# Tuning a helical minibinder against a DUF1330 protein

## The starting design and how it sits

The starting design is a 94-residue helical minibinder, and its target is a DUF1330 domain-containing protein from a Gammaproteobacteria bacterium. All structures and outcomes described here are computed, and none has been measured in the laboratory.

Target sequence: MSILLVAIMQVKDGEKLAEYRKVVGPMVRARGGELVVKAKKQEDLKGISDDGDLLIFRFADEATFRSWWDSPEYAELIPLRDAGSSGVFTLYTE

Starting binder sequence: SMSVVDKAEIARIIKAAKIIAKDLLRKNKKEKKKQKGKNKDKELVLRLKISLLKDVYSQLSSLSRRLESASPEEVKEIYSQLMNLLETIIMLAN

In silico complex, binder last:
């Protein structure tokens, strides 16, 4: 029912990533999304995963998630995000 | 009791939140003018913060109007939405 956005992110340009993060957090929060996990990778216990920061956001449903993810406002931030970081974003159903 | 939040208290919180959002809006508009032509990333971020603050202010005004005739169940929903907006404001203040 709830949607989890799971992001594993690596820093490419710390200054640009910091600028991106100044607005994306409150933008997500305003749409009803919540940062529920912020963590650093410690070690792989089985298999190999990408290094980077783990961020998990929870949204009440997919429509709520899409209201932010597909917004023109977030689309304007994508070039800044990708200049500042690399990574993988994966959507999960809770 | 202390566990019950009534309409008068919620109304006072909304009013205070609107004042803070308006002050943040003024500050970010001023900063955006300083950044014009200097840093495209900061300019973008400030423009998006301003847009978000306008939306937050509009949502707070809507909650204030809904509160006037709210049932006890609606008061609980209004309070929940208010908490989300307060968190958004706190994030934008930092």
């Amino acid at each position: 029912m709830s949607i989890l956005l799971v992001a594993i992110m690596q820093v490419k340009d710390g200054e640009k990533l910091a600028e991106y993060r100044k607005v994306v957090g409150p933008m997500v929060r305003a749409r009803g999304g919540e940062l529920v996990v912020k963590a650093k990778k410690q070690e792989d216990l089985k298999g190999i995963s990408d290094d980077g920061d783990l961020l998990i956001f929870r949204f009440a449903d997919e429509a709520t998630f899409r209201s932010w993810w597909d917004s023109p406002e977030y689309a304007e931030l994508i070039p800044l995000r990708d200049a500042g970081s690399s990574g993988v974003f994966t959507l999960y159903t809770e | 009791s202390m566990s019950v939040v009534d309409k008068a208290e919620i109304a006072r919180i909304i009013k205070a939140a609107k004042i803070i959002a308006k002050d943040l809006l003024r500050k970010n508009k001023k900063e955006k003018k300083k950044q014009k032509g200097k840093n495209k990333d900061k300019e973008l971020v400030l423009r998006l913060k301003i847009s978000l603050l306008k939306d937050v202010y509009s949502q707070l005004s809507s909650l204030s109007r809904r509160l006037e005739s709210a049932s006890p169940e609606e008061v609980k929903e209004i309070y929940s939405q208010l908490m989300n907006l307060l968190e958004t404001i706190i994030m934008l203040a930092n």

The binder rests helices 2 and 3 against a helical face of the target formed by residues 16–30 and 73–80. Along helix 2, binder V45, L48 and L52 provide nonpolar packing against target residues that include V23, L77, P26 and M27. Binder D41 and R47 form salt bridges with target K16 and E76, respectively. On helix 3, binder T88, M91 and L92 gather around target P26, while binder N84 and E87 meet target R29.

Each round makes a mutation in the binder and compares the result with the parent, the best design up to that point.

## Helix 3 beside target P26 and A30

Round 1 tests L85F, at a leucine with no steady contact with the target. Predicted binding is stronger, and the mutant becomes the parent. The phenylalanine just grazes target A30. Its longer, flat side chain may cover a little nonpolar surface that leucine cannot reach, although so faint a contact is an incomplete explanation.

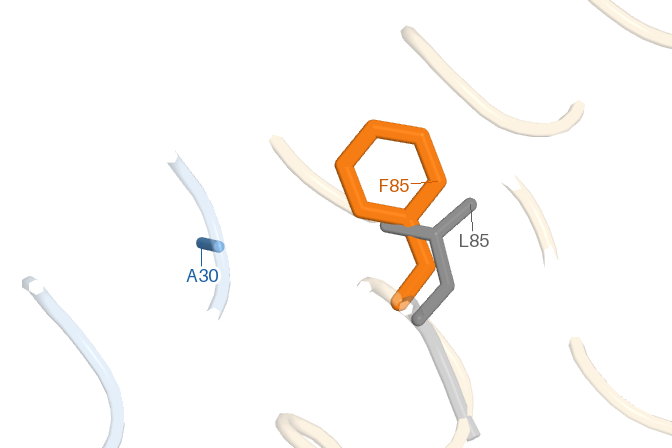
L85F beside target A30, with the old side chain in gray, the new one in orange and the target in blue. Only one of the repeated predictions is pictured each time, with dashes for its possible hydrogen bonds; the description keeps to bonds found in a majority of the models.

Round 2 makes L92I, where the leucine lies against target P26. Predicted binding is essentially unchanged, so L92 stays. Isoleucine touches the same proline. The two side chains are equal in size and differ in where they branch, a distinction that seems to matter little here.

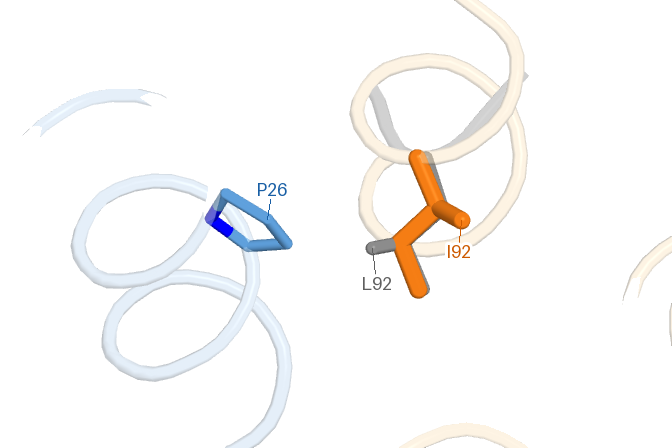
L92I shown with target P26.

## Helix 2 along the target helices

In round 3, L48Y replaces a leucine that sits against target E73 and L77. The mutant underperforms in silico by a wide margin and is discarded. Tyrosine touches target M27, E73 and E76 and hydrogen-bonds to E76, but leaves L77. Other contacts shift too: binder L44 and V45 pick up target L77 and K22, binder K49 loses target K22, and binder T88 loses its contact with target P26 and its hydrogen bond to the A30 backbone.

Changes on both helices suggest that the ring makes the binder sit differently. A new hydrogen bond need not repay a disturbed fit, especially since polar groups give up bonds to water to form one.

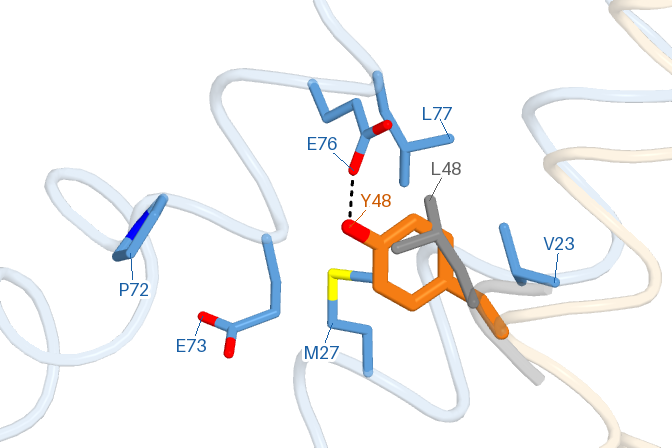
L48Y among target V23, M27, P72, E73, E76 and L77.

Round 4 moves one helical turn along to L52Y, whose leucine contacts target P26 in the parent. Predicted binding is much weaker, and the parent keeps L52. The tyrosine lies against target M27 and A30 instead of P26. The surrounding contacts shift as they do with L48Y, and binder L48 also reaches target V23. A similar rearrangement from a different position suggests that this face of helix 2 has little room for added bulk.

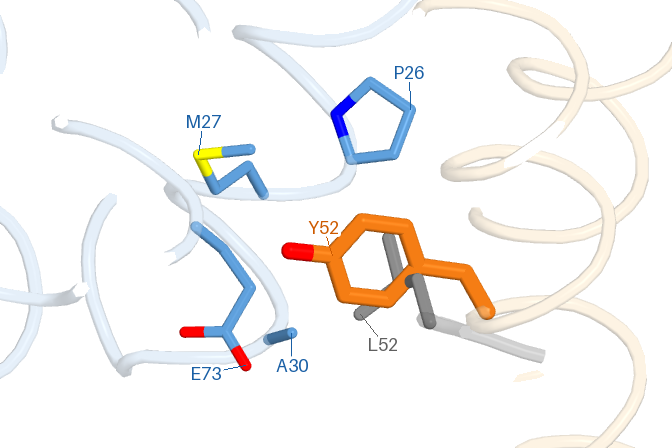
L52Y with target P26, M27, A30 and E73.

Round 5 tries V45Y, at a valine nestled against target E19 and V23. This design falls far below the parent in silico and is set aside. Tyrosine keeps target V23 but trades E19 for K22. Binder K42 loses target E19, and binder K49 loses both target K22 and V23. Farther away, binder D55 gains a salt bridge to target R31 and binder F85 settles onto target A30. The likely problem is size, with the ring displacing its neighbors from the target surface.

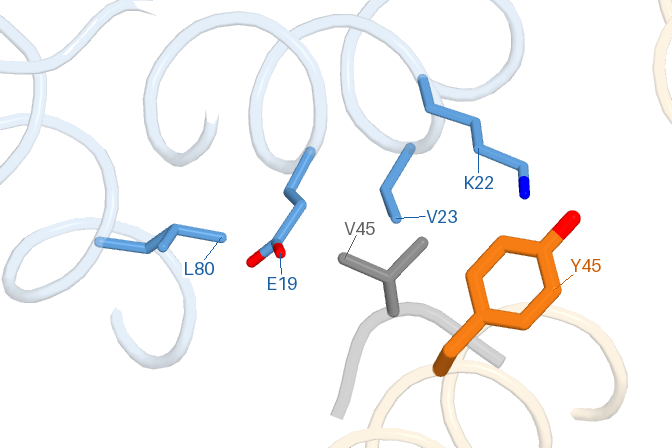
V45Y near target E19, K22, V23 and L80.

## Helix 3 across target P26, R29 and A30

Round 6 introduces T88A. The threonine touches target P26 and A30 and hydrogen-bonds to the backbone of A30. The mutant outperforms the parent in silico and takes its place, carrying F85 and A88 forward. Alanine cannot make the side-chain hydrogen bond, but it retains both packing contacts and adds target R29. Binder F85 now rests steadily on target A30 as well.

The smaller side chain probably lets helix 3 fit more snugly. Alanine also favors a helical backbone more than threonine does, which may contribute.

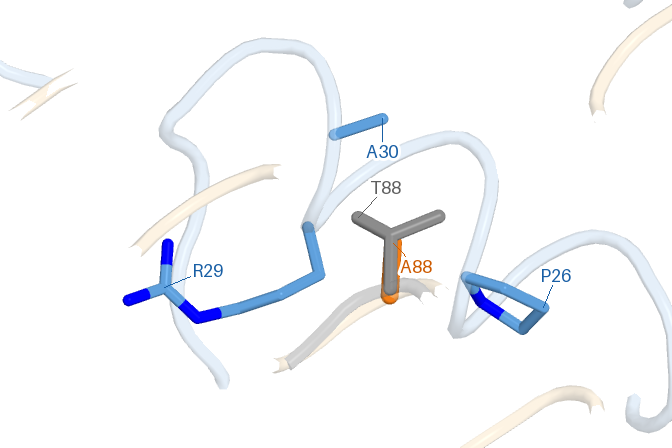
T88A facing target P26, R29 and A30.

Round 7 revisits L92I in this new parent, where the leucine still touches target P26. Once more, predicted binding is about the same, and L92 is retained. Isoleucine preserves the proline contact, so its tolerance here does not appear to depend on whether position 88 is threonine or alanine.

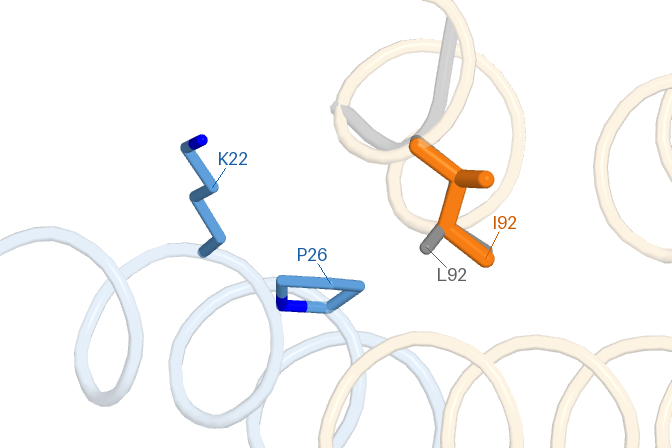
L92I with target K22 and P26.

## Helix 2 opposite target E19 and V23

Round 8 tests V45F, again replacing the valine that contacts target E19 and V23. Predicted binding is far weaker, so V45 remains. Phenylalanine keeps both contacts and reaches target L80, but binder D41 loses L80 and its salt bridge to target K16, and binder K42 loses target E19. Elsewhere, binder L48 gains target V23, binder D55 pairs with target R31, and binder Q59 hydrogen-bonds to the target A30 backbone.

This pattern suggests that the helix tilts, lifting at one end and approaching at the other. Phenylalanine lacks tyrosine's hydroxyl, so the bulk they share is the likeliest cause of both results at position 45.

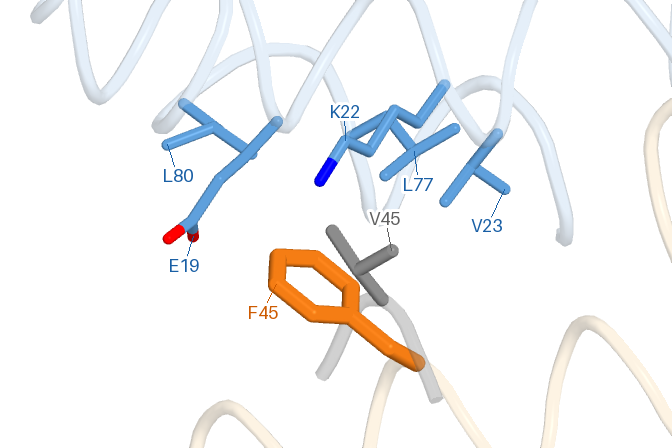
V45F among target E19, K22, V23, L77 and L80.

## Helix 1 and the flanks of helix 2

Round 9 makes I20A in helix 1, at an isoleucine that has no lasting contact with the target. The mutant performs on a par with the parent in silico and is not adopted. Alanine makes no contact either, which probably explains the indifference. The result does not show whether the free binder would be equally stable.

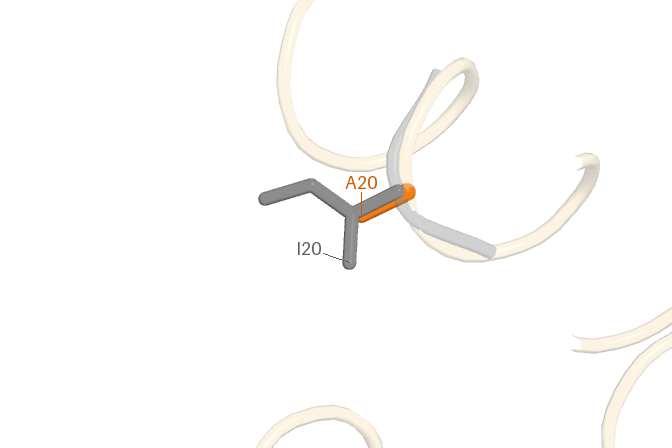
I20A, with no target residue close enough to be drawn.

In round 10, S51R replaces a helix 2 serine that does not steadily touch the target. Predicted binding holds level, and the serine stays. Arginine lies against target E73 and forms salt bridges with target E73 and E76. The charges are complementary, but the cost of shedding water and restraining a flexible side chain may cancel the attraction. Target E76 also already has a partner in binder R47.

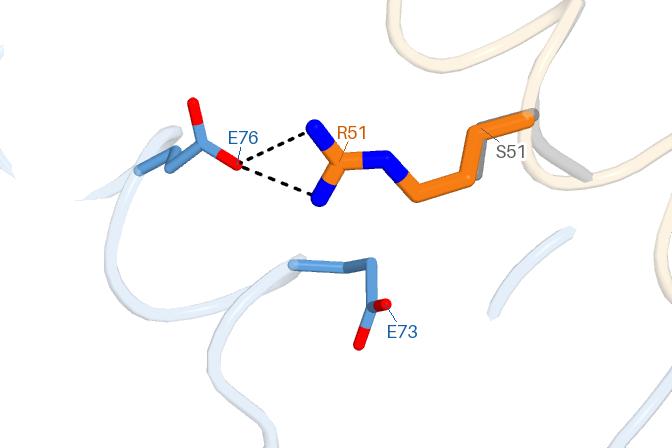
S51R with target E73 and E76.

Round 11 turns to K54A, another helix 2 position without a regular partner on the target. There is no clear change in predicted binding, so the parent keeps K54. Alanine is also out of contact, suggesting that the lysine's length and charge contribute little to the interface.

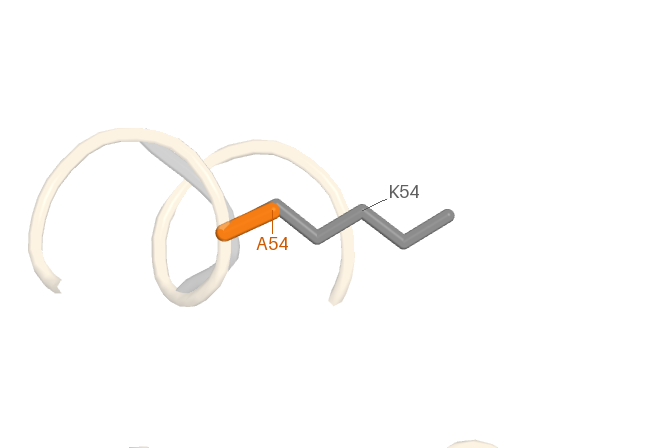
K54A, with no target residue near enough to appear.

Round 12 tests K49L, where the lysine lies along target K22 and V23. The two designs fare about equally in silico, and K49 is kept. Leucine holds on to V23 but not K22. Removing a positive charge beside a target lysine could help, while losing that packing could hurt. These effects may offset each other, or both may be small.

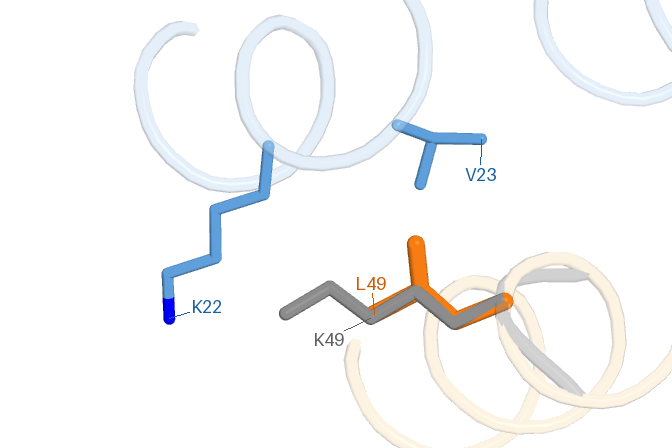
K49L beside target K22 and V23.

## Helix 3 at target A30

Round 13 makes F85Y, adding a hydroxyl to the ring that rests on target A30. Predicted binding is comparable to the parent's, and F85 stays. Tyrosine makes the same contact and no new hydrogen bond to the target. The ring appears to be the useful feature, with the hydroxyl simply tolerated.

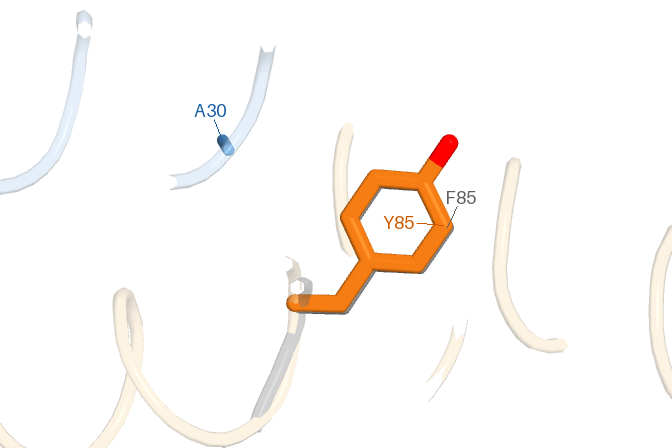
F85Y next to target A30.

## The surrounding helical scaffold

Round 14 tries S69T, at a serine far along helix 2 with no steady target contact. The mutant matches the parent in silico and is not carried forward. Threonine also stays clear of the target, so its extra methyl group presumably has nothing there to act on.

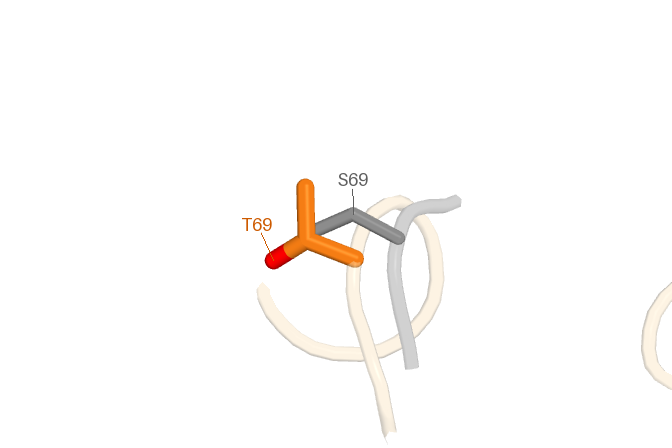
S69T, with no target residue within drawing range.

Round 15 tests L82A in helix 3, where the leucine does not engage the target. Predicted binding shows little change, and L82 is retained. Alanine forms no contact either. Although position 82 shares a helix with several interface residues, trimming it apparently leaves their fit undisturbed.

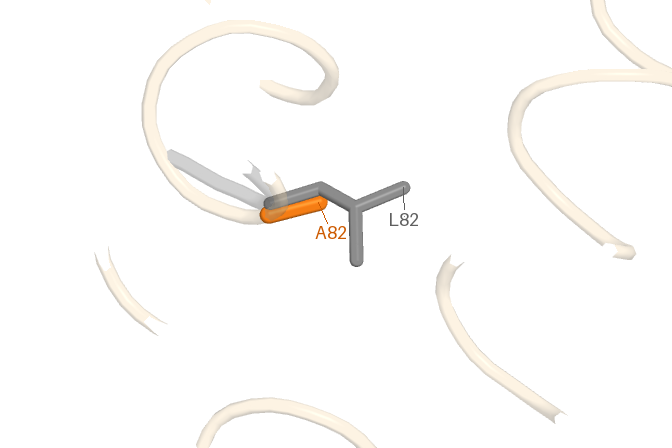
L82A, with no target residue close enough to be shown.

In round 16, A16R replaces a helix 1 alanine that lacks any steady target contact. The outcome is a near tie in silico, so the parent stands. Even the long arginine finds no stable partner on the target, which probably leaves its charge with little influence on the interface.

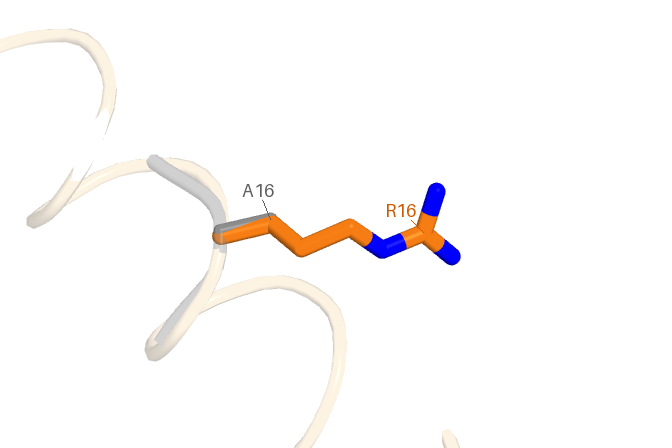
A16R, with no target residue near enough to be drawn.

## What this target wants from a binder

The best design overall is L85F+T88A. It outperforms the starting design in silico, and its interface is modelled with confidence.

Final binder sequence: SMSVVDKAEIARIIKAAKIIAKDLLRKNKKEKKKQKGKNKDKELVLRLKISLLKDVYSQLSSLSRRLESASPEEVKEIYSQLMNFLEAIIMLAN

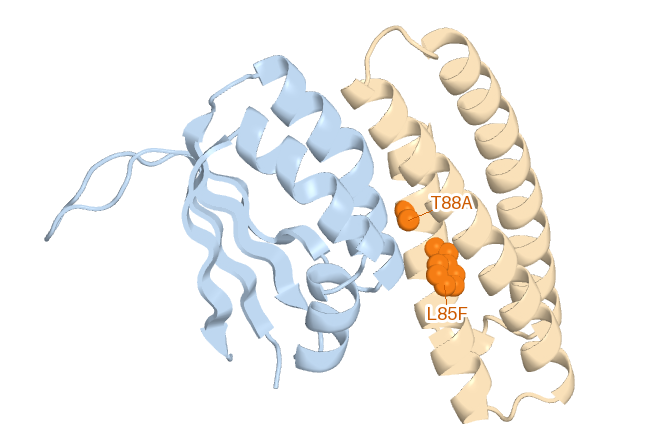
The final complex, with the target in pale blue, the binder in pale orange and the mutated side chains F85 and A88 as orange spheres.

On helix 3, the predictions favor a close, largely nonpolar fit over target P26 to A30. Binder position 88 does better with a small alanine than with a hydrogen-bonding threonine. Position 85 suits an aromatic ring, either phenylalanine or tyrosine, and position 92 accepts leucine or isoleucine. Binder M91 completes the cover over target G25, P26 and R29.

On helix 2, the predictions favor keeping the aliphatic V45, L48 and L52 against target V23, L77, P26 and M27. Position 49 accepts lysine or leucine beside target V23. In the final model, binder D41, R47 and E87 form salt bridges with target K16, E76 and R29, respectively, and binder N84 hydrogen-bonds to R29. These polar residues are never mutated, so their individual worth is untested.

The main thing to avoid is aromatic bulk at binder positions 45, 48 and 52, where every ring tried sharply weakens predicted binding. Extra salt bridges from position 51 bring no clear predicted gain, nor do the mutations that stay out of contact with the target. The predictions favor side chains sized to let both helices sit closely on this surface.